# Fitting a nanobody to a DUF3088 protein

A phenylalanine on a β-strand sits at the heart of this binding site, with a run of acidic residues nearby. The target is a DUF3088 domain-containing protein from Pseudomonadota, possibly just one domain of it, and the binder is a nanobody. All structures and outcomes here are computed, and none has been checked by experiment.

Target sequence: MKNTLYLLKMGFSDLNYPGSLFLCPDCTLLEGVLATNPELRESTDVVYVDFDKPRKLLVDLIGEENQSLPVLVFADGQNFINDVDGILAEFAMTNGCPAKHP

Starting nanobody: QVQLQESGGGSVQAGGSLRLSCVASGSTSGLSAMDWYRQAPGKQRELVAGINNDGSTYYGDFVKGRFTISRDNAKNTVYLQMDSLKPEDTAVYYCAAFVKYPGGRQRRYWGHGTQVTVSS

A model of the two together, with the target as the first chain:
Amino acid sequence: MKNTLYLLKMGFSDLNYPGSLFLCPDCTLLEGVLATNPELRESTDVVYVDFDKPRKLLVDLIGEENQSLPVLVFADGQNFINDVDGILAEFAMTNGCPAKHP
Amino acid sequence: QVQLQESGGGSVQAGGSLRLSCVASGSTSGLSAMDWYRQAPGKQRELVAGINNDGSTYYGDFVKGRFTISRDNAKNTVYLQMDSLKPEDTAVYYCAAFVKYPGGRQRRYWGHGTQVTVSS
Repeated sequence: MKNTLYLLKMGFSDLNYPGSLFLCPDCTLLEGVLATNPELRESTDVVYVDFDKPRKLLVDLIGEENQSLPVLVFADGQNFINDVDGILAEFAMTNGCPAKHP
Repeated sequence: QVQLQESGGGSVQAGGSLRLSCVASGSTSGLSAMDWYRQAPGKQRELVAGINNDGSTYYGDFVKGRFTISRDNAKNTVYLQMDSLKPEDTAVYYCAAFVKYPGGRQRRYWGHGTQVTVSS
């Protein structure tokens, strides 16, 4: 059983800002951590979520109030971290990944 | 650990009312949102209503003002007042509660469910 990291799919559109594509900075940071830490990448399932709400996948897993990305859902399916700094701290503890520079 | 106990389910005629209750017990110091979900046979579980510690609420689209969620934080209890019930409201209703822990971690706990049956 693996933990699952849910990320906002990069290159998304936002109807409030037509004509541009966007990235989520917090999700992009975690992509970089995965790309440079192969053991973590191999032990983590990654799922990309579309920008538009409702994000039914997340609502079904972690509730209506937790639709922001990124989110790390633990293998038990009940525990989660919906905060990039908490996720980084978890990866530092479990895989020795670097902290975010102040 | 947190345990959730639902009550107040039963059978009622269409147009009738029921009031569901859910009590959270155990290690509740980090308790945050409490929700109601429902699942009818052969259907996916869906959000009915939820309420945060600050009293703010949210509802599934099908509710359309017929149900009201409320909360007694002193008793760690959430209520669902269900009015103008329709046969399509027939389902098992589940309480869920979220608990926050250090390090940004949260956990969702589920109750055992209570049956609501609405006859035409």

Numbering runs sequentially along each chain, with no antibody scheme. That phenylalanine is the target's F80. At the start, the binder's CDR3 lies along its strand, with Q106 and R108 making backbone hydrogen bonds to target F80 and Q78, while CDR2 meets the target's E64 and E65. Each candidate carries one or two substitutions in the binder and is compared with the best design so far.

## 1. F98R and G103M

With F98R and G103M, predicted binding weakens. In CDR3, F98 rests against the target's I62, G63 and F80. Arginine keeps the F80 contact, hydrogen-bonds to the I62 backbone and forms a salt bridge with E65, while M103 only grazes the target. The polar gains may not repay the loss of a ring beside hydrophobic residues, though either substitution could be responsible.

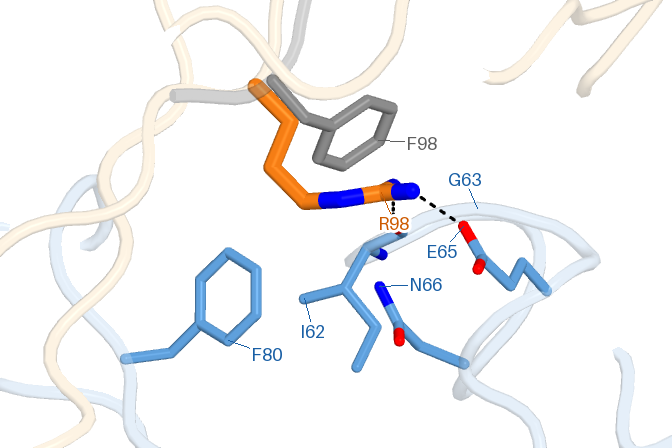
F98R near target I62, G63, E65 and F80, with the old side chain gray, the new one orange and target residues blue. In every panel, a dashed line is a polar contact in that particular model; the discussion ignores those that don't recur across predictions.

## 2. S56G and Q106R

S56G with Q106R is predicted to leave binding about unchanged. Position 56, in CDR2, has no lasting target contact either way. R106 keeps the backbone pairing and packing with target F80 and adds a hydrogen bond to N66, without evident benefit. The starting design stays.

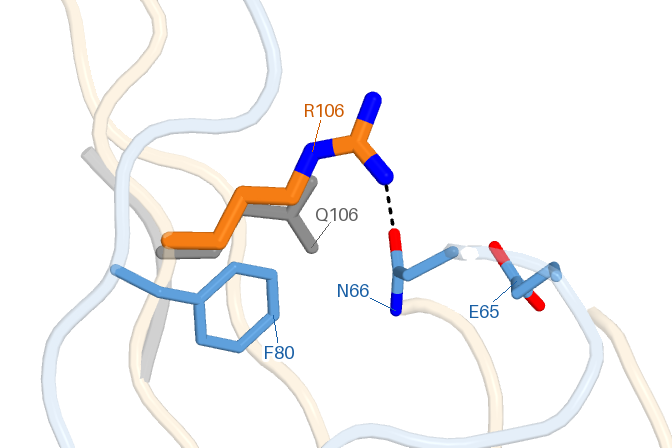
Q106R beside target E65, N66 and F80.

## 3. R107Y

The R107Y variant is predicted to be a much weaker binder. R107 lies against the target's Q78 and N79, between the two binder residues that pair with its backbone. With tyrosine there is no reliable pose to inspect, but a rigid ring may be a poor substitute for a long, flexible, charged chain.

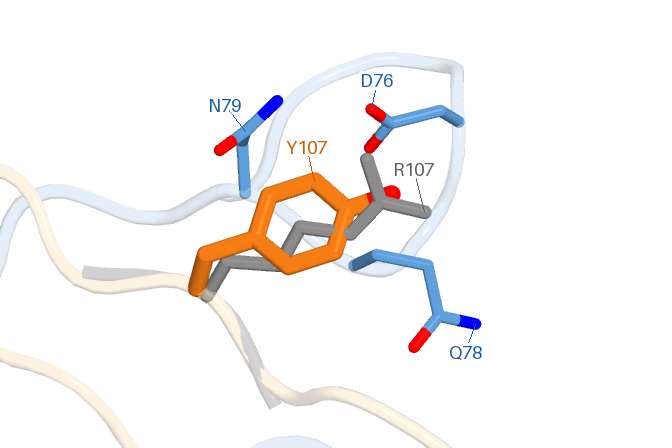
R107Y with target D76, Q78 and N79.

## 4. Y58A and R108V

Predicted binding after Y58A and R108V is weaker. In CDR2, alanine keeps tyrosine's contact with target E64 but loses E65. Valine retains the backbone bond to Q78 and nestles against that residue, giving up arginine's hydrogen bonds to the D60 and L61 backbone. The binder's framework residues Y37 and L47 gain contacts, yet the pair loses overall, and we cannot apportion the cost.

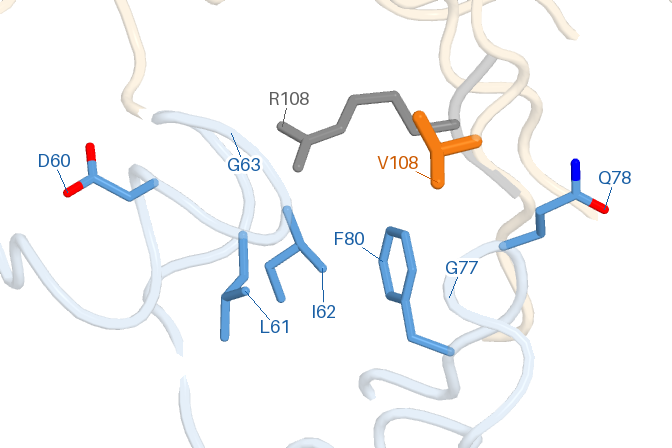
R108V among target D60, L61, Q78 and F80.

## 5. F98L

Introducing F98L lowers the predicted affinity. Leucine still reaches target F80 but loses I62 and G63, and a new hydrogen bond from binder R107 to Q78 does not compensate. Greasiness alone seems insufficient here: the broad ring probably matters because it spans both loop and strand.

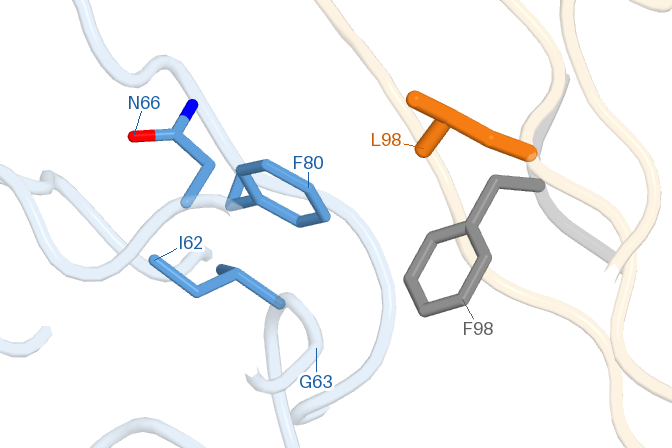
F98L with target I62, G63 and F80.

## 6. R108W

With R108W, predicted binding weakens sharply, and the complex has no dependable pose. Arginine reaches the backbone of target D60 and L61 while its own backbone pairs with Q78. Tryptophan may simply be too bulky for that space.

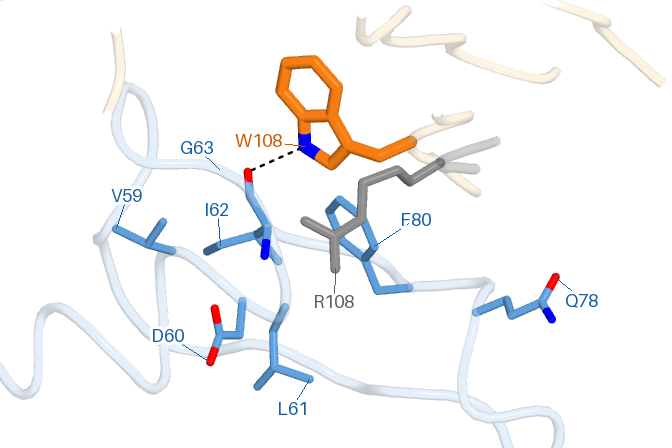
R108W near target D60, L61, I62 and Q78.

## 7. Y58N and R107M

Y58N with R107M is predicted to weaken binding greatly. The pair removes the ring lying against target E64 and E65 and the charge beside Q78 and N79, and no trustworthy pose remains. After candidate 3, position 107 is a suspect, but 58 may contribute.

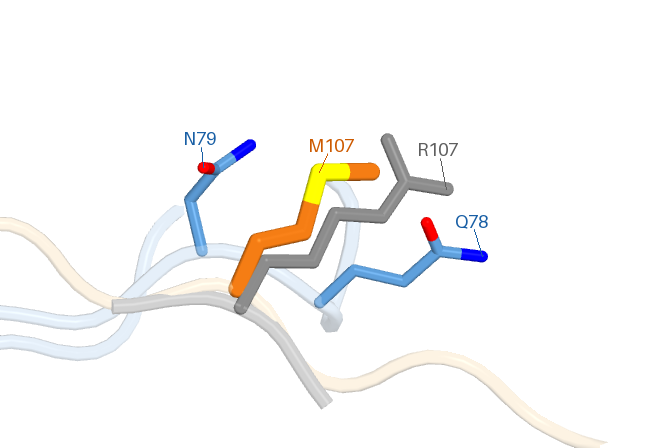
R107M beside target Q78 and N79.

## 8. N52Q and R108H

The variant with N52Q and R108H is the weaker binder in the prediction. In CDR2, N52 sits against target E65, which glutamine hardly touches. Histidine preserves the backbone bond to Q78 but loses the hold on D60 and L61. The framework contacts of candidate 4 reappear, again without a net gain.

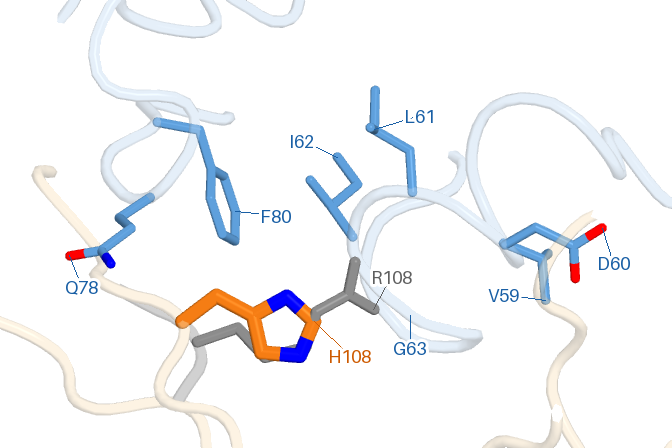
R108H with target D60, L61 and Q78.

## 9. G104A

Computed binding after G104A is about the same. This CDR3 glycine only brushes the target's F80, I81 and N82, and alanine makes contact with D83. A methyl group against a carboxylate presumably offers little, so the starting design remains the best so far.

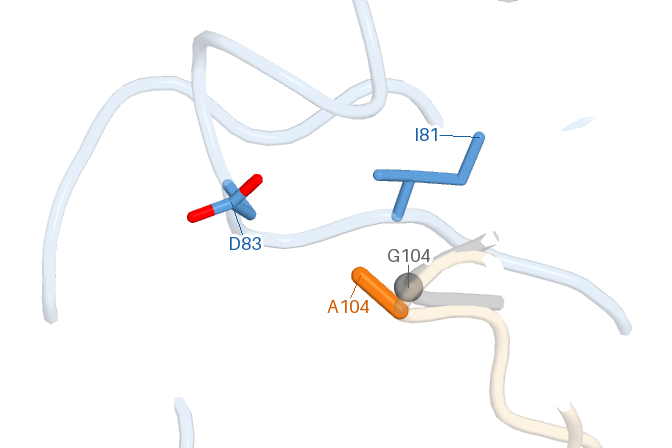
G104A near target I81 and D83.

## 10. N52R

Introducing N52R raises the predicted affinity. Arginine keeps the contact with target E65 and adds a salt bridge, plausibly because it has both the reach and the charge that asparagine lacks. The framework engages too: binder Y37 meets D60 and the G63 backbone, and binder E46 pairs with target K56. Binder Y58 lets go of E65. N52R is carried forward.

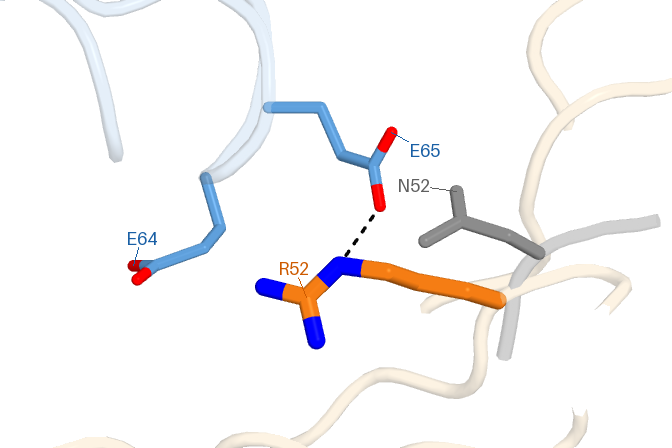
N52R beside target E64 and E65.

## 11. G104A and R105T

With G104A and R105T, predicted binding weakens. In the best design so far, binder G104 makes a backbone hydrogen bond to target N82, and R105 lies across F74 and I81 to form a salt bridge with E90. The substitutions lose all of these, leaving threonine against N79. Its short reach is a likely cause, although alanine, harmless earlier, now has a bond to disrupt.

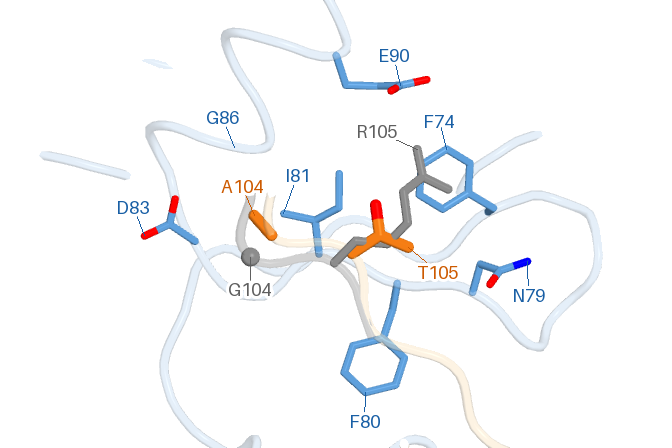
R105T and G104A with target F74, N79, I81 and E90.

## 12. R105Y and R108V

R105Y with R108V is predicted to strengthen binding. Tyrosine keeps the contacts with target F74 and I81 and replaces the E90 salt bridge with a hydrogen bond, a natural fit for a hydrophobic patch with an acid at its rim. Valine drops arginine's bonds to the L61 and G77 backbone but stays paired with Q78 and leans against it. Neither substitution is isolated, so they share the credit, and both are carried forward.

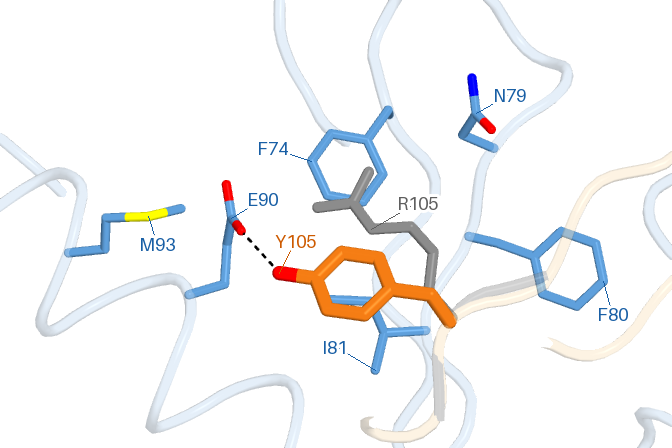
R105Y among target F74, I81, E90 and M93.

## 13. R107K and V108T

The variant with R107K and V108T is predicted to bind far more weakly, with no reliable pose. In the best design so far, R107 hydrogen-bonds to target Q78 and contacts N79, while V108 also rests on Q78. Both substitutions look conservative, but lysine lacks the flat guanidinium group and threonine swaps a methyl for a hydroxyl. Either could matter.

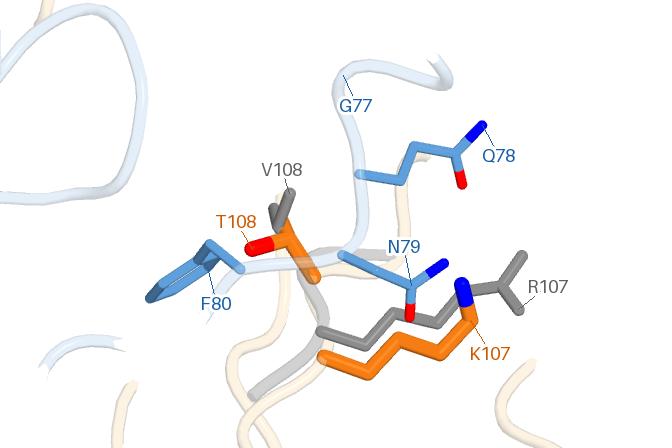
V108T and R107K laid onto the earlier design's pose, with target G77, Q78, N79 and F80.

## 14. R52F and F98L

Predicted binding after R52F and F98L is much weaker, and the pose is uncertain. Phenylalanine cannot form the salt bridge to target E65, and leucine has already fallen short of I62 and G63 in candidate 5. Two neighboring holds on the target are probably loosened together.

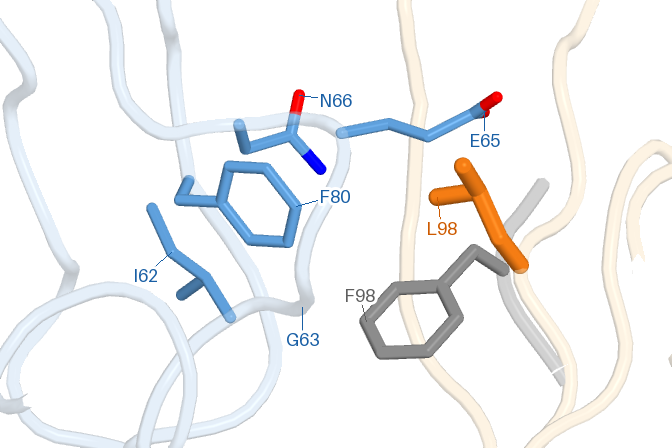
F98L laid onto the earlier design's pose, with target I62, G63, E65 and F80.

## 15. Q106Y

Introducing Q106Y reduces the predicted affinity. Glutamine now hydrogen-bonds to target N66 as well as pairing with F80. Tyrosine keeps the pairing and touches N66 and N82, but that hydrogen bond disappears. Binder Y105 also loses F74 and R107 loses N79, suggesting that the ring unsettles its neighbors.

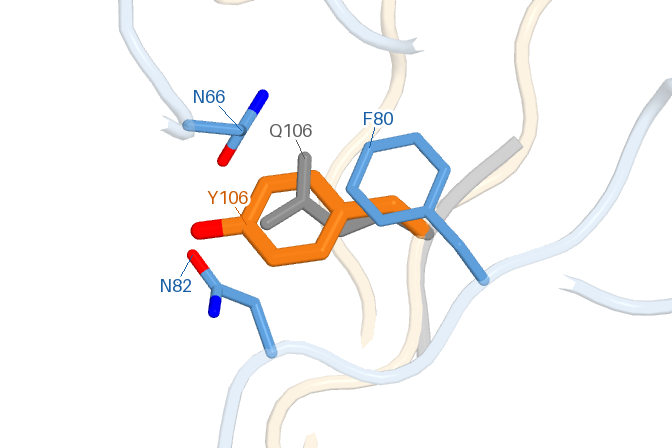
Q106Y with target N66, F80 and N82.

## 16. R107M

With R107M, predicted binding falls steeply. Methionine still lies against target Q78 and N79, but the hydrogen bond to Q78 is gone, along with the charge. Since tyrosine and the lysine-containing pair also fare badly, the guanidinium group itself seems important, though a single lost bond hardly explains so large a drop.

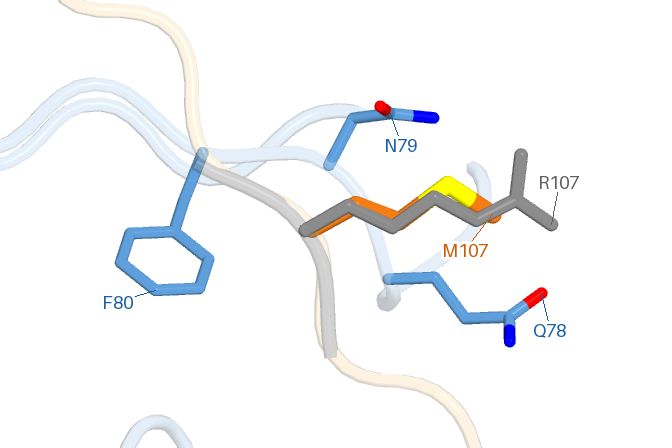
R107M beside target Q78, N79 and F80.

## 17. Q106M

Q106M is predicted to weaken binding. Methionine is close to glutamine in size and keeps the backbone pairing with target F80, but touches N66 without a hydrogen bond. Binder F98 also loses its F80 contact. Arginine made the N66 bond and held level in candidate 2, so a flexible polar side chain appears to suit this position.

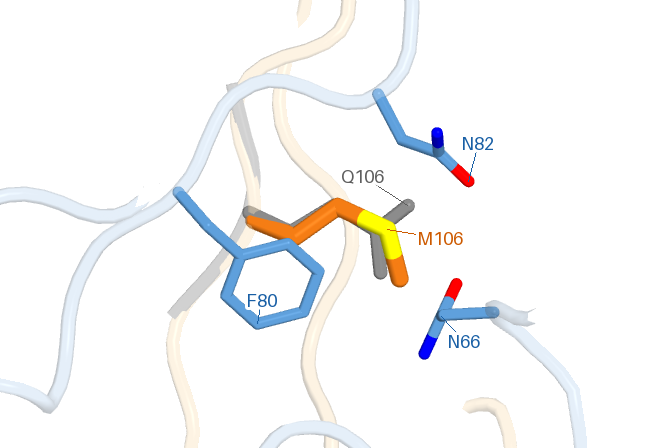
Q106M with target N66, F80 and N82.

## 18. S32K and Y58N

The variant with S32K and Y58N is a far weaker binder in the prediction. Position 32, in CDR1, has no persistent target contact before or after, and asparagine still touches target E64 as tyrosine did. The contacts do not explain this loss.

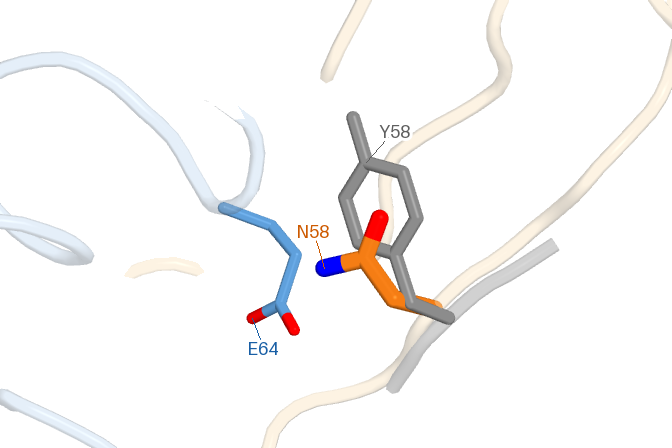
Y58N beside target E64.

## 19. D35Y and Y58F

Computed binding after D35Y and Y58F is much weaker. Binder D35 only skims target G63 and E64, whereas tyrosine settles against G63. F58 keeps E64 and adds V59. More contact brings no benefit here, and crowding at 35 or the missing hydroxyl at 58 are only guesses at the cause.

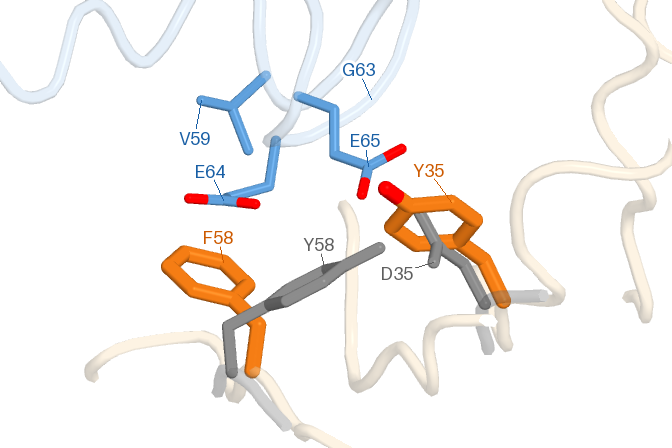
Y58F and D35Y near target V59, G63, E64 and E65.

## The resulting design

The best design overall is candidate 12, carrying N52R, R105Y and R108V. It is predicted to bind far better than the start, with a confidently modelled interface.

Final nanobody: QVQLQESGGGSVQAGGSLRLSCVASGSTSGLSAMDWYRQAPGKQRELVAGIRNDGSTYYGDFVKGRFTISRDNAKNTVYLQMDSLKPEDTAVYYCAAFVKYPGGYQRVYWGHGTQVTVSS

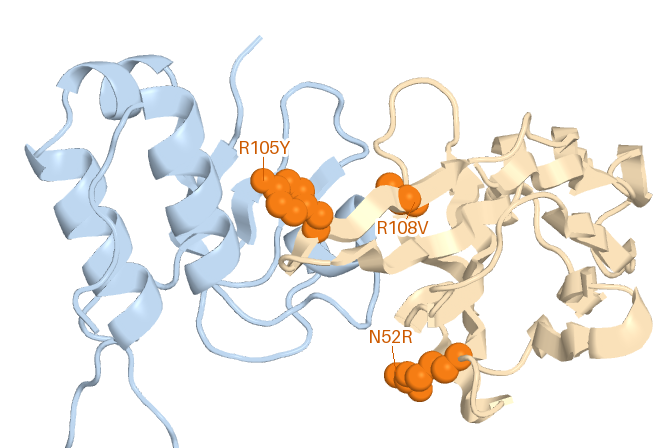
The whole final complex, with the target pale blue, the binder pale orange and side chains that differ from the start as orange spheres.

## What this target wants

The predictions favor a CDR3 that pairs with the target's backbone at Q78 and F80 through binder positions 108 and 106. Along that stretch they favor arginine at 107, a flexible hydrogen-bond donor at 106 for target N66, and a residue at 105 that covers F74 and I81 while reaching E90. Tyrosine does that job in the best design, alongside a compact valine at 108.

Beside the strand, they favor phenylalanine at binder position 98 to span target I62, G63 and F80, and arginine at 52 to pair with E65. Framework residues Y37, E46 and L47 complete the interface around target K56, V59 and D60. Binder Y58 is best left against E64, since every candidate that changes it loses, though always with a second substitution present.

The predictions argue against replacing R107, shrinking F98, putting tryptophan at 108, or trading glutamine at 106 for methionine or tyrosine. Extra contacts alone do not reliably improve predicted binding.